Student: The target is the DNA mismatch repair protein MutT from an Acidimicrobiaceae bacterium.

Target sequence: MTVESKERPECIEAAGGVVTDLSKGKPRYLLIHRPRYDDWSLPKGKLNRAEKHRDAALREVKEETGFVCDVLARLSPVNYITPNGNPKQVKYWLMEARGGEFVRNDEVDAVTWVKRSKALTMLTHVHDQAVLVEAHLLIKELGRQAKNETDD

Starting minibinder: MFIEEDEKKQMNRALRMIARYLKETGDLDEAMKALLDVSKAFKDFGINEEEIKEAVIKFVKEQ

Predicted complex (target, then binder):
Amino acid sequence: MTVESKERPECIEAAGGVVTDLSKGKPRYLLIHRPRYDDWSLPKGKLNRAEKHRDAALREVKEETGFVCDVLARLSPVNYITPNGNPKQVKYWLMEARGGEFVRNDEVDAVTWVKRSKALTMLTHVHDQAVLVEAHLLIKELGRQAKNETDD
Amino acid sequence: MFIEEDEKKQMNRALRMIARYLKETGDLDEAMKALLDVSKAFKDFGINEEEIKEAVIKFVKEQ
């Protein structure tokens, strides 16, 4: 009963993606609307038993948005405390959508593709906003690396 | 308030990433666009342009 480990809830582990469309000039980002919370957010979900985070991210993106994606890079994890007081860590990947289509489901009733500035103002949660800034800067850096390789 | 502390933490994370990008690339134009977007996204903190500039300068020096 007084064992220290029993008083601290384990961290909730989740994984998600910053899903991009890079087929047109400026990057567009896929946001989801969740009617339960009336919010705009990034696709993510809890891991299944024994599931690796990267696999969970791709699965959750496909389940919530219908899109199948390529992983471009890993992003920094986000750590926060849920309203219930539970610590939570979400690992994110930068992804490029390859195909699929959105079908409305119980968790997500709308998706939208928006450019960086609008995505940042639409996202309800500061954790998602910070991840989006990182994703955008990484896209710019990856584009710089690609140009340097072709110039050589 | 605890929400404000968390929001400041996420803002500082974003500012550190912008500062690193600026230091590594010298791309002031893109860094300034990102700073303006951070200002809009975190406006509920009442954070002004001078505070953002001071934070970015500090983070650039830390890189």
């Amino acid at each position: 009963m007084t064992v220290e480990s029993k008083e601290r809830p384990e961290c909730i582990e989740a994984a998600g993606g910053v899903v991009t469309d890079l087929s047109k000039g400026k990057p567009r980002y896929l946001l989801i609307h969740r009617p339960r919370y009336d919010d705009w957010s990034l696709p993510k979900g809890k891991l299944n038993r024994a599931e690796k985070h990267r696999d969970a991210a791709l699965r959750e993106v496909k389940e919530e948005t219908g899109f199948v994606c390529d992983v471009l890079a890993r992003l920094s994890p986000v750590n926060y405390i849920t309203p219930n007081g539970n610590p939570k860590q979400v690992k994110y990947w930068l992804m490029e959508a390859r195909g699929g289509e959105f079908v409305r489901n119980d968790e997500v009733d709308a998706v939208t593709w928006v450019k960086r500035s609008k995505a940042l103002t639409m996202l309800t949660h500061v954790h998602d906003q910070a991840v989006l800034v990182e994703a955008h800067l990484l896209i710019k850096e990856l584009g710089r690396q690609a140009k340097n390789e072709t110039d050589d | 308030m605890f929400i404000e502390e968390d929001e400041k933490k996420q803002m500082n994370r974003a500012l550190r990433m912008i500062a690193r990008y600026l230091k590594e690339t010298g791309d002031l134009d893109e860094a300034m666009k990102a700073l303006l977007d951070v200002s809009k996204a975190f406006k509920d903190f009442g954070i002004n342009e001078e505070e953002i500039k001071e934070a970015v300068i500090k983070f650039v020096k830390e890189q």

Every structure here, and every gain, loss or lack of effect, is a computational estimate rather than a measurement.

What happens when the binder takes Arg13Ser, Ala14Met and Lys33Asp?

Tutor: Together they are predicted to be deleterious. Originally, Arg13 hydrogen-bonds to the backbone of target Ser76 and Pro77 and forms a salt bridge with target Glu134. Ala14 rests against target Val133, and Lys33 has a backbone hydrogen bond with target Arg116. The variant cannot be placed reliably, so its contacts and the change responsible are unknown.

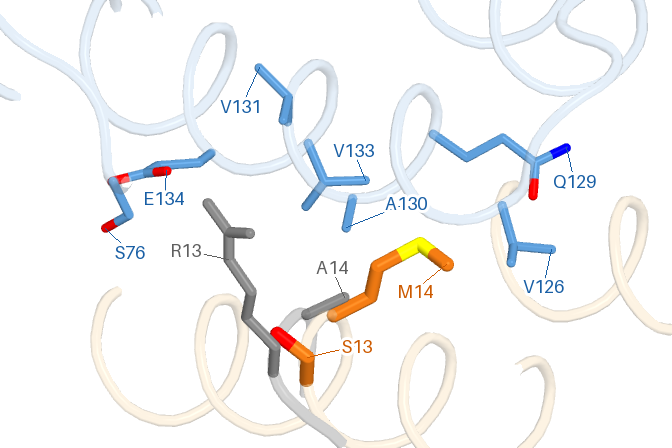
Ala14Met and Arg13Ser near target Ser76, Val133 and Glu134, with old side chains gray, new ones orange and target residues blue. These views use one predicted model apiece and draw its polar contacts as dashes; the discussion ignores those that don't recur across predictions.

Student: Next come Ile18Phe and Ala41Thr, one in each binder helix.

Tutor: This pair is also predicted to be deleterious, so the starting design remains the current lead. Ile18 lies against target Val133, and Ala41 against target Gln129. Both replacements are larger and might crowd the interface, but the variant's position is too uncertain to tell.

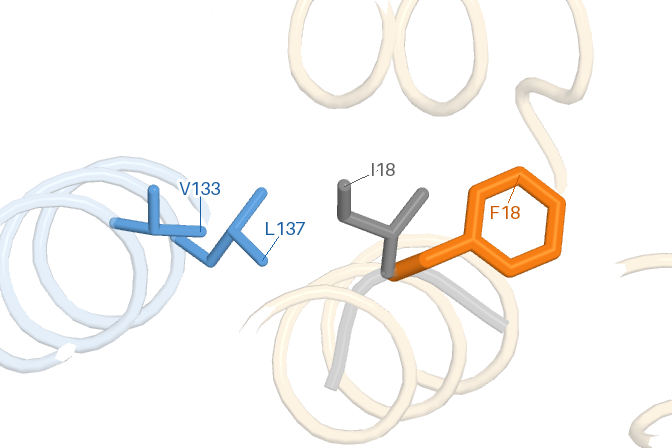
Ile18Phe near target Val133 and Leu137, with the variant laid onto the earlier design's pose.

Student: What about Glu30Ile and Lys33Glu in the second helix?

Tutor: They are predicted to be beneficial, and both are kept. Ile30 retains the contact with target Lys140 but gives up the hydrogen bond to target His136. Glu33 now bonds to that histidine and forms a salt bridge with target Arg116, while binder Asp37 loses touch with target Ser117. An acid plausibly suits the arginine better than lysine does, though the credit belongs to the pair.

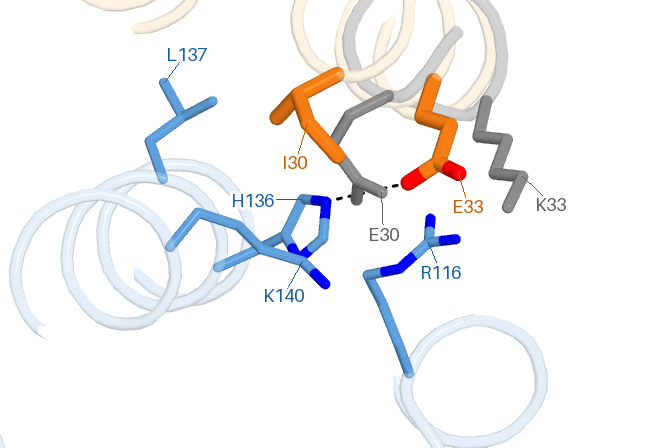
Glu30Ile and Lys33Glu with target Arg116, His136, Leu137 and Lys140.

Student: And Ala14Leu alone, in the first helix?

Tutor: That is predicted to be beneficial and joins the current lead. Alanine only grazes target Ala130 and Val133, whereas leucine fits against both and reaches Glu134, probably filling spare room over this largely nonpolar patch.

Neighbors adjust too. Binder Asp6 meets target Asn79, and binder Gln10 trades target Val126 for Ala130 and a hydrogen bond to the His127 backbone. Binder Arg13 loses its bond to the target's Ser76 backbone and its salt bridge with Glu134.

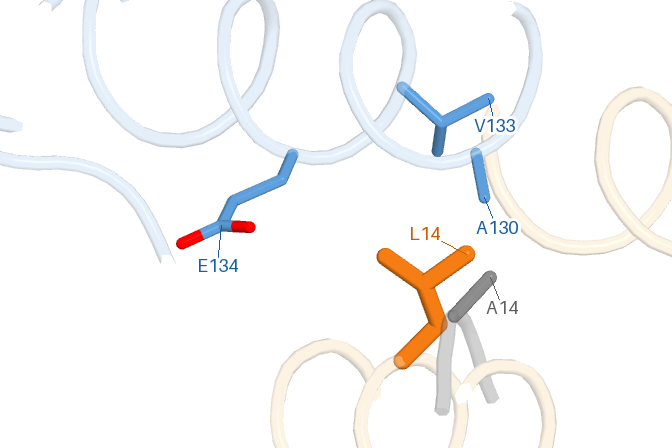
Ala14Leu with target Ala130, Val133 and Glu134.

Student: Does Met17Leu, a turn further along, matter?

Tutor: It is predicted to be neutral. Either side chain lies against target Glu134, so the two nonpolar residues seem to do the same job. Met17 stays.

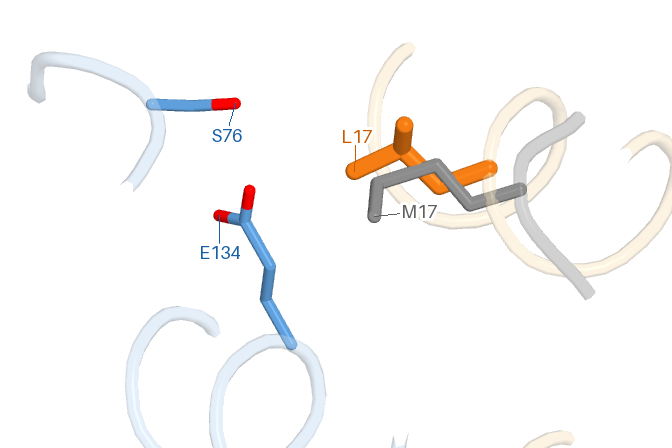
Met17Leu with target Ser76 and Glu134.

Student: How do Tyr21His, Val38Ile and Phe45Asp fare?

Tutor: This round is predicted to be strongly deleterious. Tyr21 covers target Leu137 and Lys140, but histidine merely brushes target Glu141. Phe45, in a binder loop, sits against target Val126, a contact aspartate loses. Position 38 goes from skimming target Val133 to having no lasting contact. Losing aromatic cover over hydrophobic residues is a likely cost, though no change is isolated.

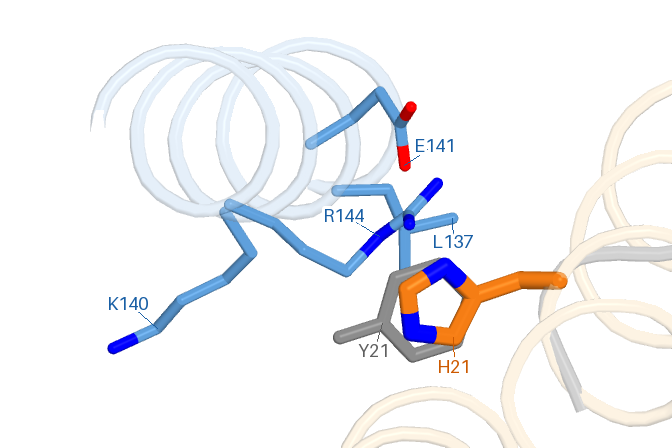
Tyr21His with target Leu137, Lys140, Glu141 and Arg144.

Student: What of Asp6Ser, Leu14Met and Asp27Glu?

Tutor: The combination is predicted to be highly deleterious. Ser6 lets go of target Asn79, and Met14 keeps target Ala130 and Val133 but misses Glu134. In the loop between the binder's helices, Asp27 has a salt bridge with target Arg144, which the longer Glu27 hardly reaches. Binder Gln10 also loses its bond to target His127, and both it and binder Phe42 leave target Ala130. Several small losses may add up.

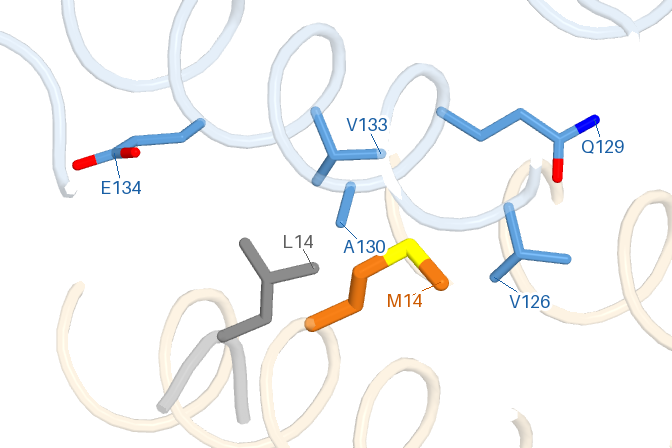
Leu14Met near target Ala130, Val133 and Glu134.

Student: Suppose we take Arg13Tyr with Thr25Val.

Tutor: Those are predicted to be deleterious by a wide margin. In the current lead, Arg13 touches target Ser76 and bonds to the Pro77 backbone, while Thr25 leans on target Arg144. The variant has no trustworthy binding arrangement, so contacts cannot explain the drop.

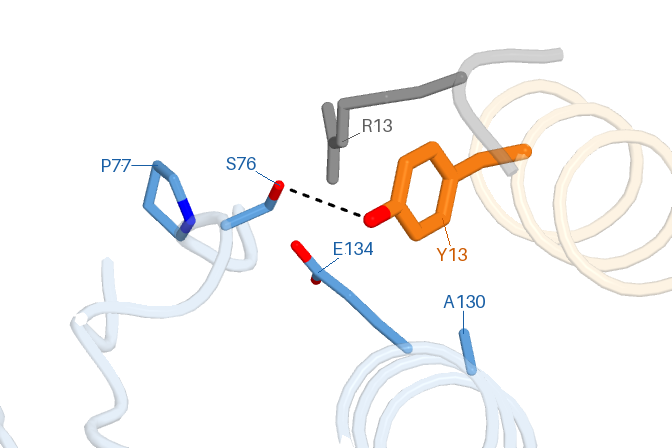
Arg13Tyr near target Ser76, Pro77, Ala130 and Glu134.

Student: And Lys8Arg, Arg13Asn and Ala41Val?

Tutor: The set is predicted to be beneficial, and all three are carried forward. Asn13 hydrogen-bonds to target Ser76 in place of arginine's bond to the Pro77 backbone. Val41 meets target Gln129 as alanine did, with more nonpolar surface to offer. Neither residue at position 8 holds a contact with the target. The new bond or the fuller packing may help, but their shares cannot be separated.

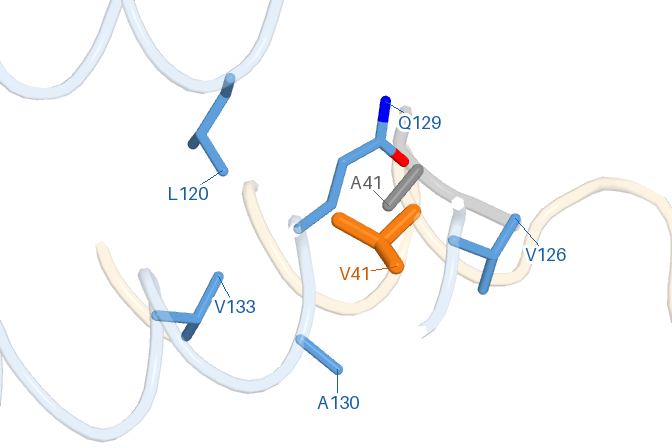
Ala41Val near target Leu120, Val126, Gln129, Ala130 and Val133.

Student: What do Asp6Leu and Gln10Met do, early in the first helix?

Tutor: They are predicted to be neutral overall, and neither is adopted. Leu6 extends along a target strand, adding Tyr80 and Ile81 to the Asn79 contact. Met10 still touches target His127 but loses the backbone hydrogen bond and Ala130, and binder Asn13 loses its bond to target Ser76. A wider footprint brings no net gain here.

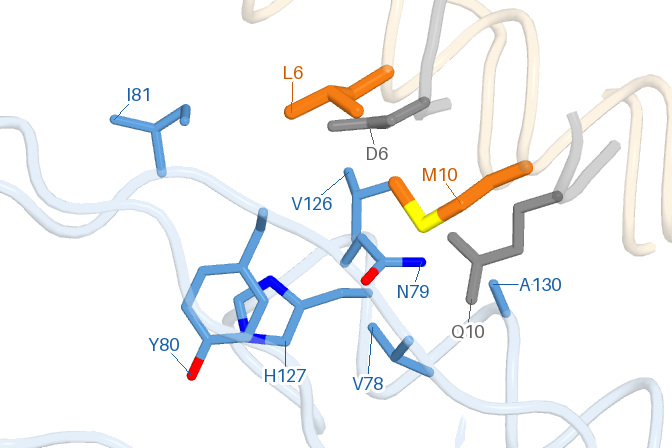
Gln10Met and Asp6Leu near target Asn79, Tyr80, Ile81, His127 and Ala130.

Student: How about Gln10Met with Met17Leu and Glu24Lys?

Tutor: Again the result is predicted to be neutral, leaving the current lead in place. Lys24 turns a like-charge encounter with target Glu141 into a salt bridge, and binder Asp27 settles against target Arg144. However, Met10 keeps only target His127, and Leu17 keeps target Glu134 while dropping Leu137. The gains may offset the losses, or none may matter much.

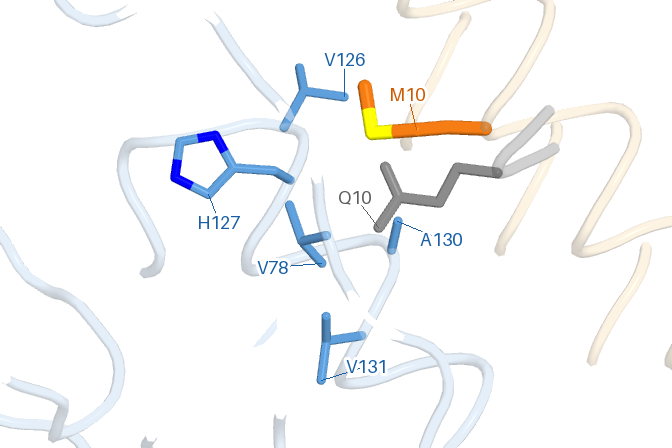
Gln10Met near target Val126, His127 and Ala130.

Student: What about Ile3Gln, near the binder's N-terminus?

Tutor: It is predicted to be neutral and is not kept. Ile3 has no persistent target contact, and glutamine just skims target Tyr80 and Ile81, suggesting a peripheral position. Binder Asp27 loses its salt bridge with target Arg144 at no evident cost.

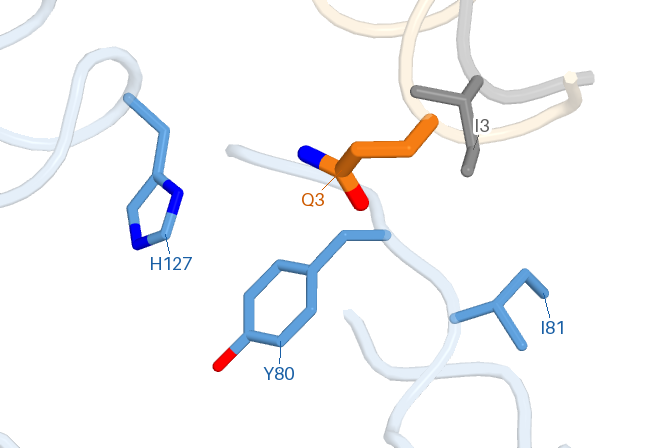
Ile3Gln with target Tyr80, Ile81 and His127.

Student: And Gln10Glu on its own?

Tutor: That change is predicted to be severely deleterious. Glutamate still lies against target His127 and Ala130 and hydrogen-bonds to the histidine, but the bond to its backbone is gone. The contacts alone hardly explain so large a drop. One possibility is that a negative charge is costly to bury here.

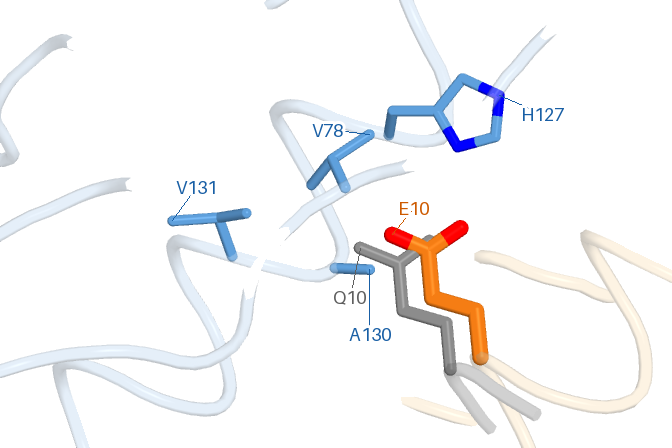
Gln10Glu with target Val78, His127, Ala130 and Val131.

Student: How does Gln10Met alone compare?

Tutor: Methionine is predicted to be neutral, so Gln10 stays. It touches target His127 while giving up both Ala130 and the backbone hydrogen bond. That bond therefore seems dispensable, which points to charge as glutamate's problem.

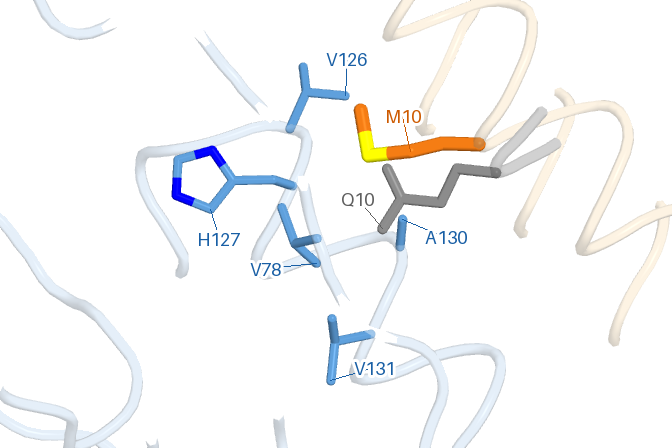
Gln10Met with target Val78, Val126, His127, Ala130 and Val131.

Student: What follows from Asp37Gln, Val41Ala and Phe45Tyr?

Tutor: They are predicted to be strongly deleterious as a group. In the current lead, Asp37 forms a salt bridge with target Arg116 and touches Leu120 and Val133. Val41 meets target Gln129, and Phe45 meets target Val126. The changes remove a charge, shrink a side chain and add a hydroxyl near a nonpolar contact. Any might hurt, but the modelled complex is too uncertain to say which.

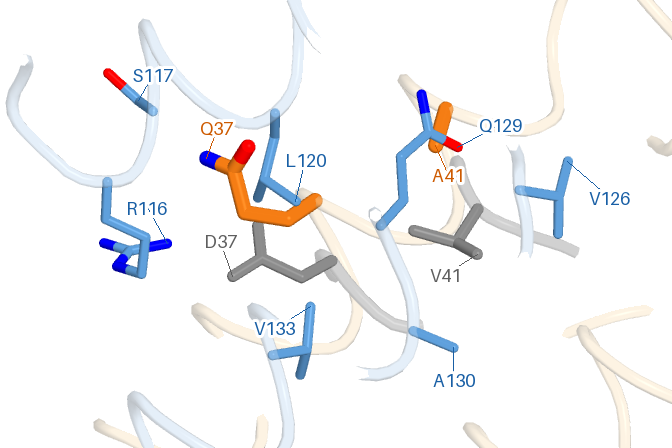
Asp37Gln and Val41Ala near target Arg116, Leu120, Gln129 and Val133.

Student: And Tyr21Phe?

Tutor: Removing the hydroxyl is predicted to be neutral, and Tyr21 remains. Phenylalanine keeps target Leu137, Lys140 and Glu141 and loses only Arg144, so the ring appears to do most of the work.

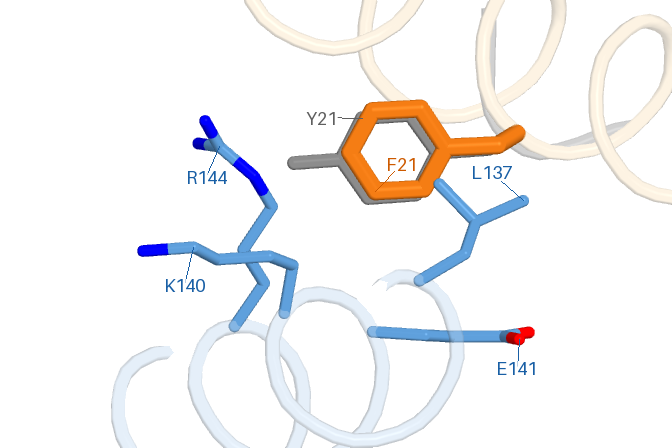
Tyr21Phe with target Leu137, Lys140, Glu141 and Arg144.

Student: Which design comes out best overall?

Tutor: The one carrying Lys8Arg, Arg13Asn, Ala14Leu, Glu30Ile, Lys33Glu and Ala41Val. It is predicted to be far better than the start, and its interface is modelled with confidence.

Final sequence: MFIEEDERKQMNNLLRMIARYLKETGDLDIAMEALLDVSKVFKDFGINEEEIKEAVIKFVKEQ

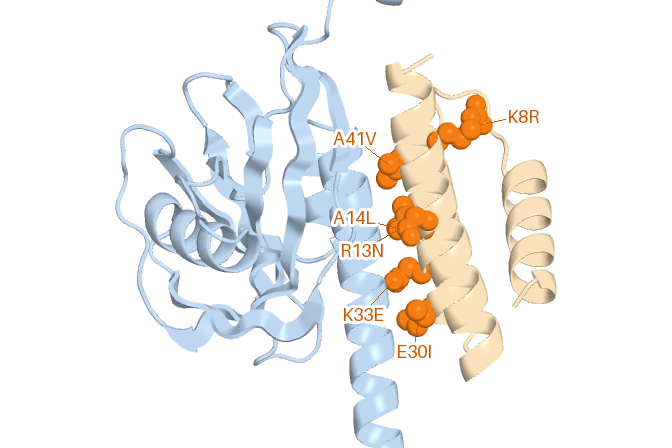
The whole final complex, with the target pale blue, the binder pale orange and side chains that differ from the start as orange spheres.

Student: So what does this target want from a binder?

Tutor: The predictions favor nonpolar cover along the target helix running from Val126 to Arg144. The clearest case is binder Leu14 over target Ala130 and Val133. Binder position 21 suits tyrosine or phenylalanine against target Leu137 and Lys140, and position 17 takes methionine or leucine beside target Glu134. The best design also sets Phe42 and Phe45 against target Val126, Val41 against Gln129 and Ile30 against Lys140.

Around that core, the predictions favor binder acids at 33 and 37 facing target Arg116, asparagine at 13 beside target Ser76, and uncharged glutamine or methionine at 10 beside target His127. Support for positions 13, 30, 33, 37, 41 and 45 comes only from combined changes, and 42 is never varied.

The clearest thing to avoid is glutamate at binder position 10. More tentatively, the predictions disfavor replacing the large rings at 21 and 45 with smaller polar side chains, or removing the charge at 37. Extra contacts at the edges, from binder positions 3, 6 and 24, bring no predicted gain in the variants tried.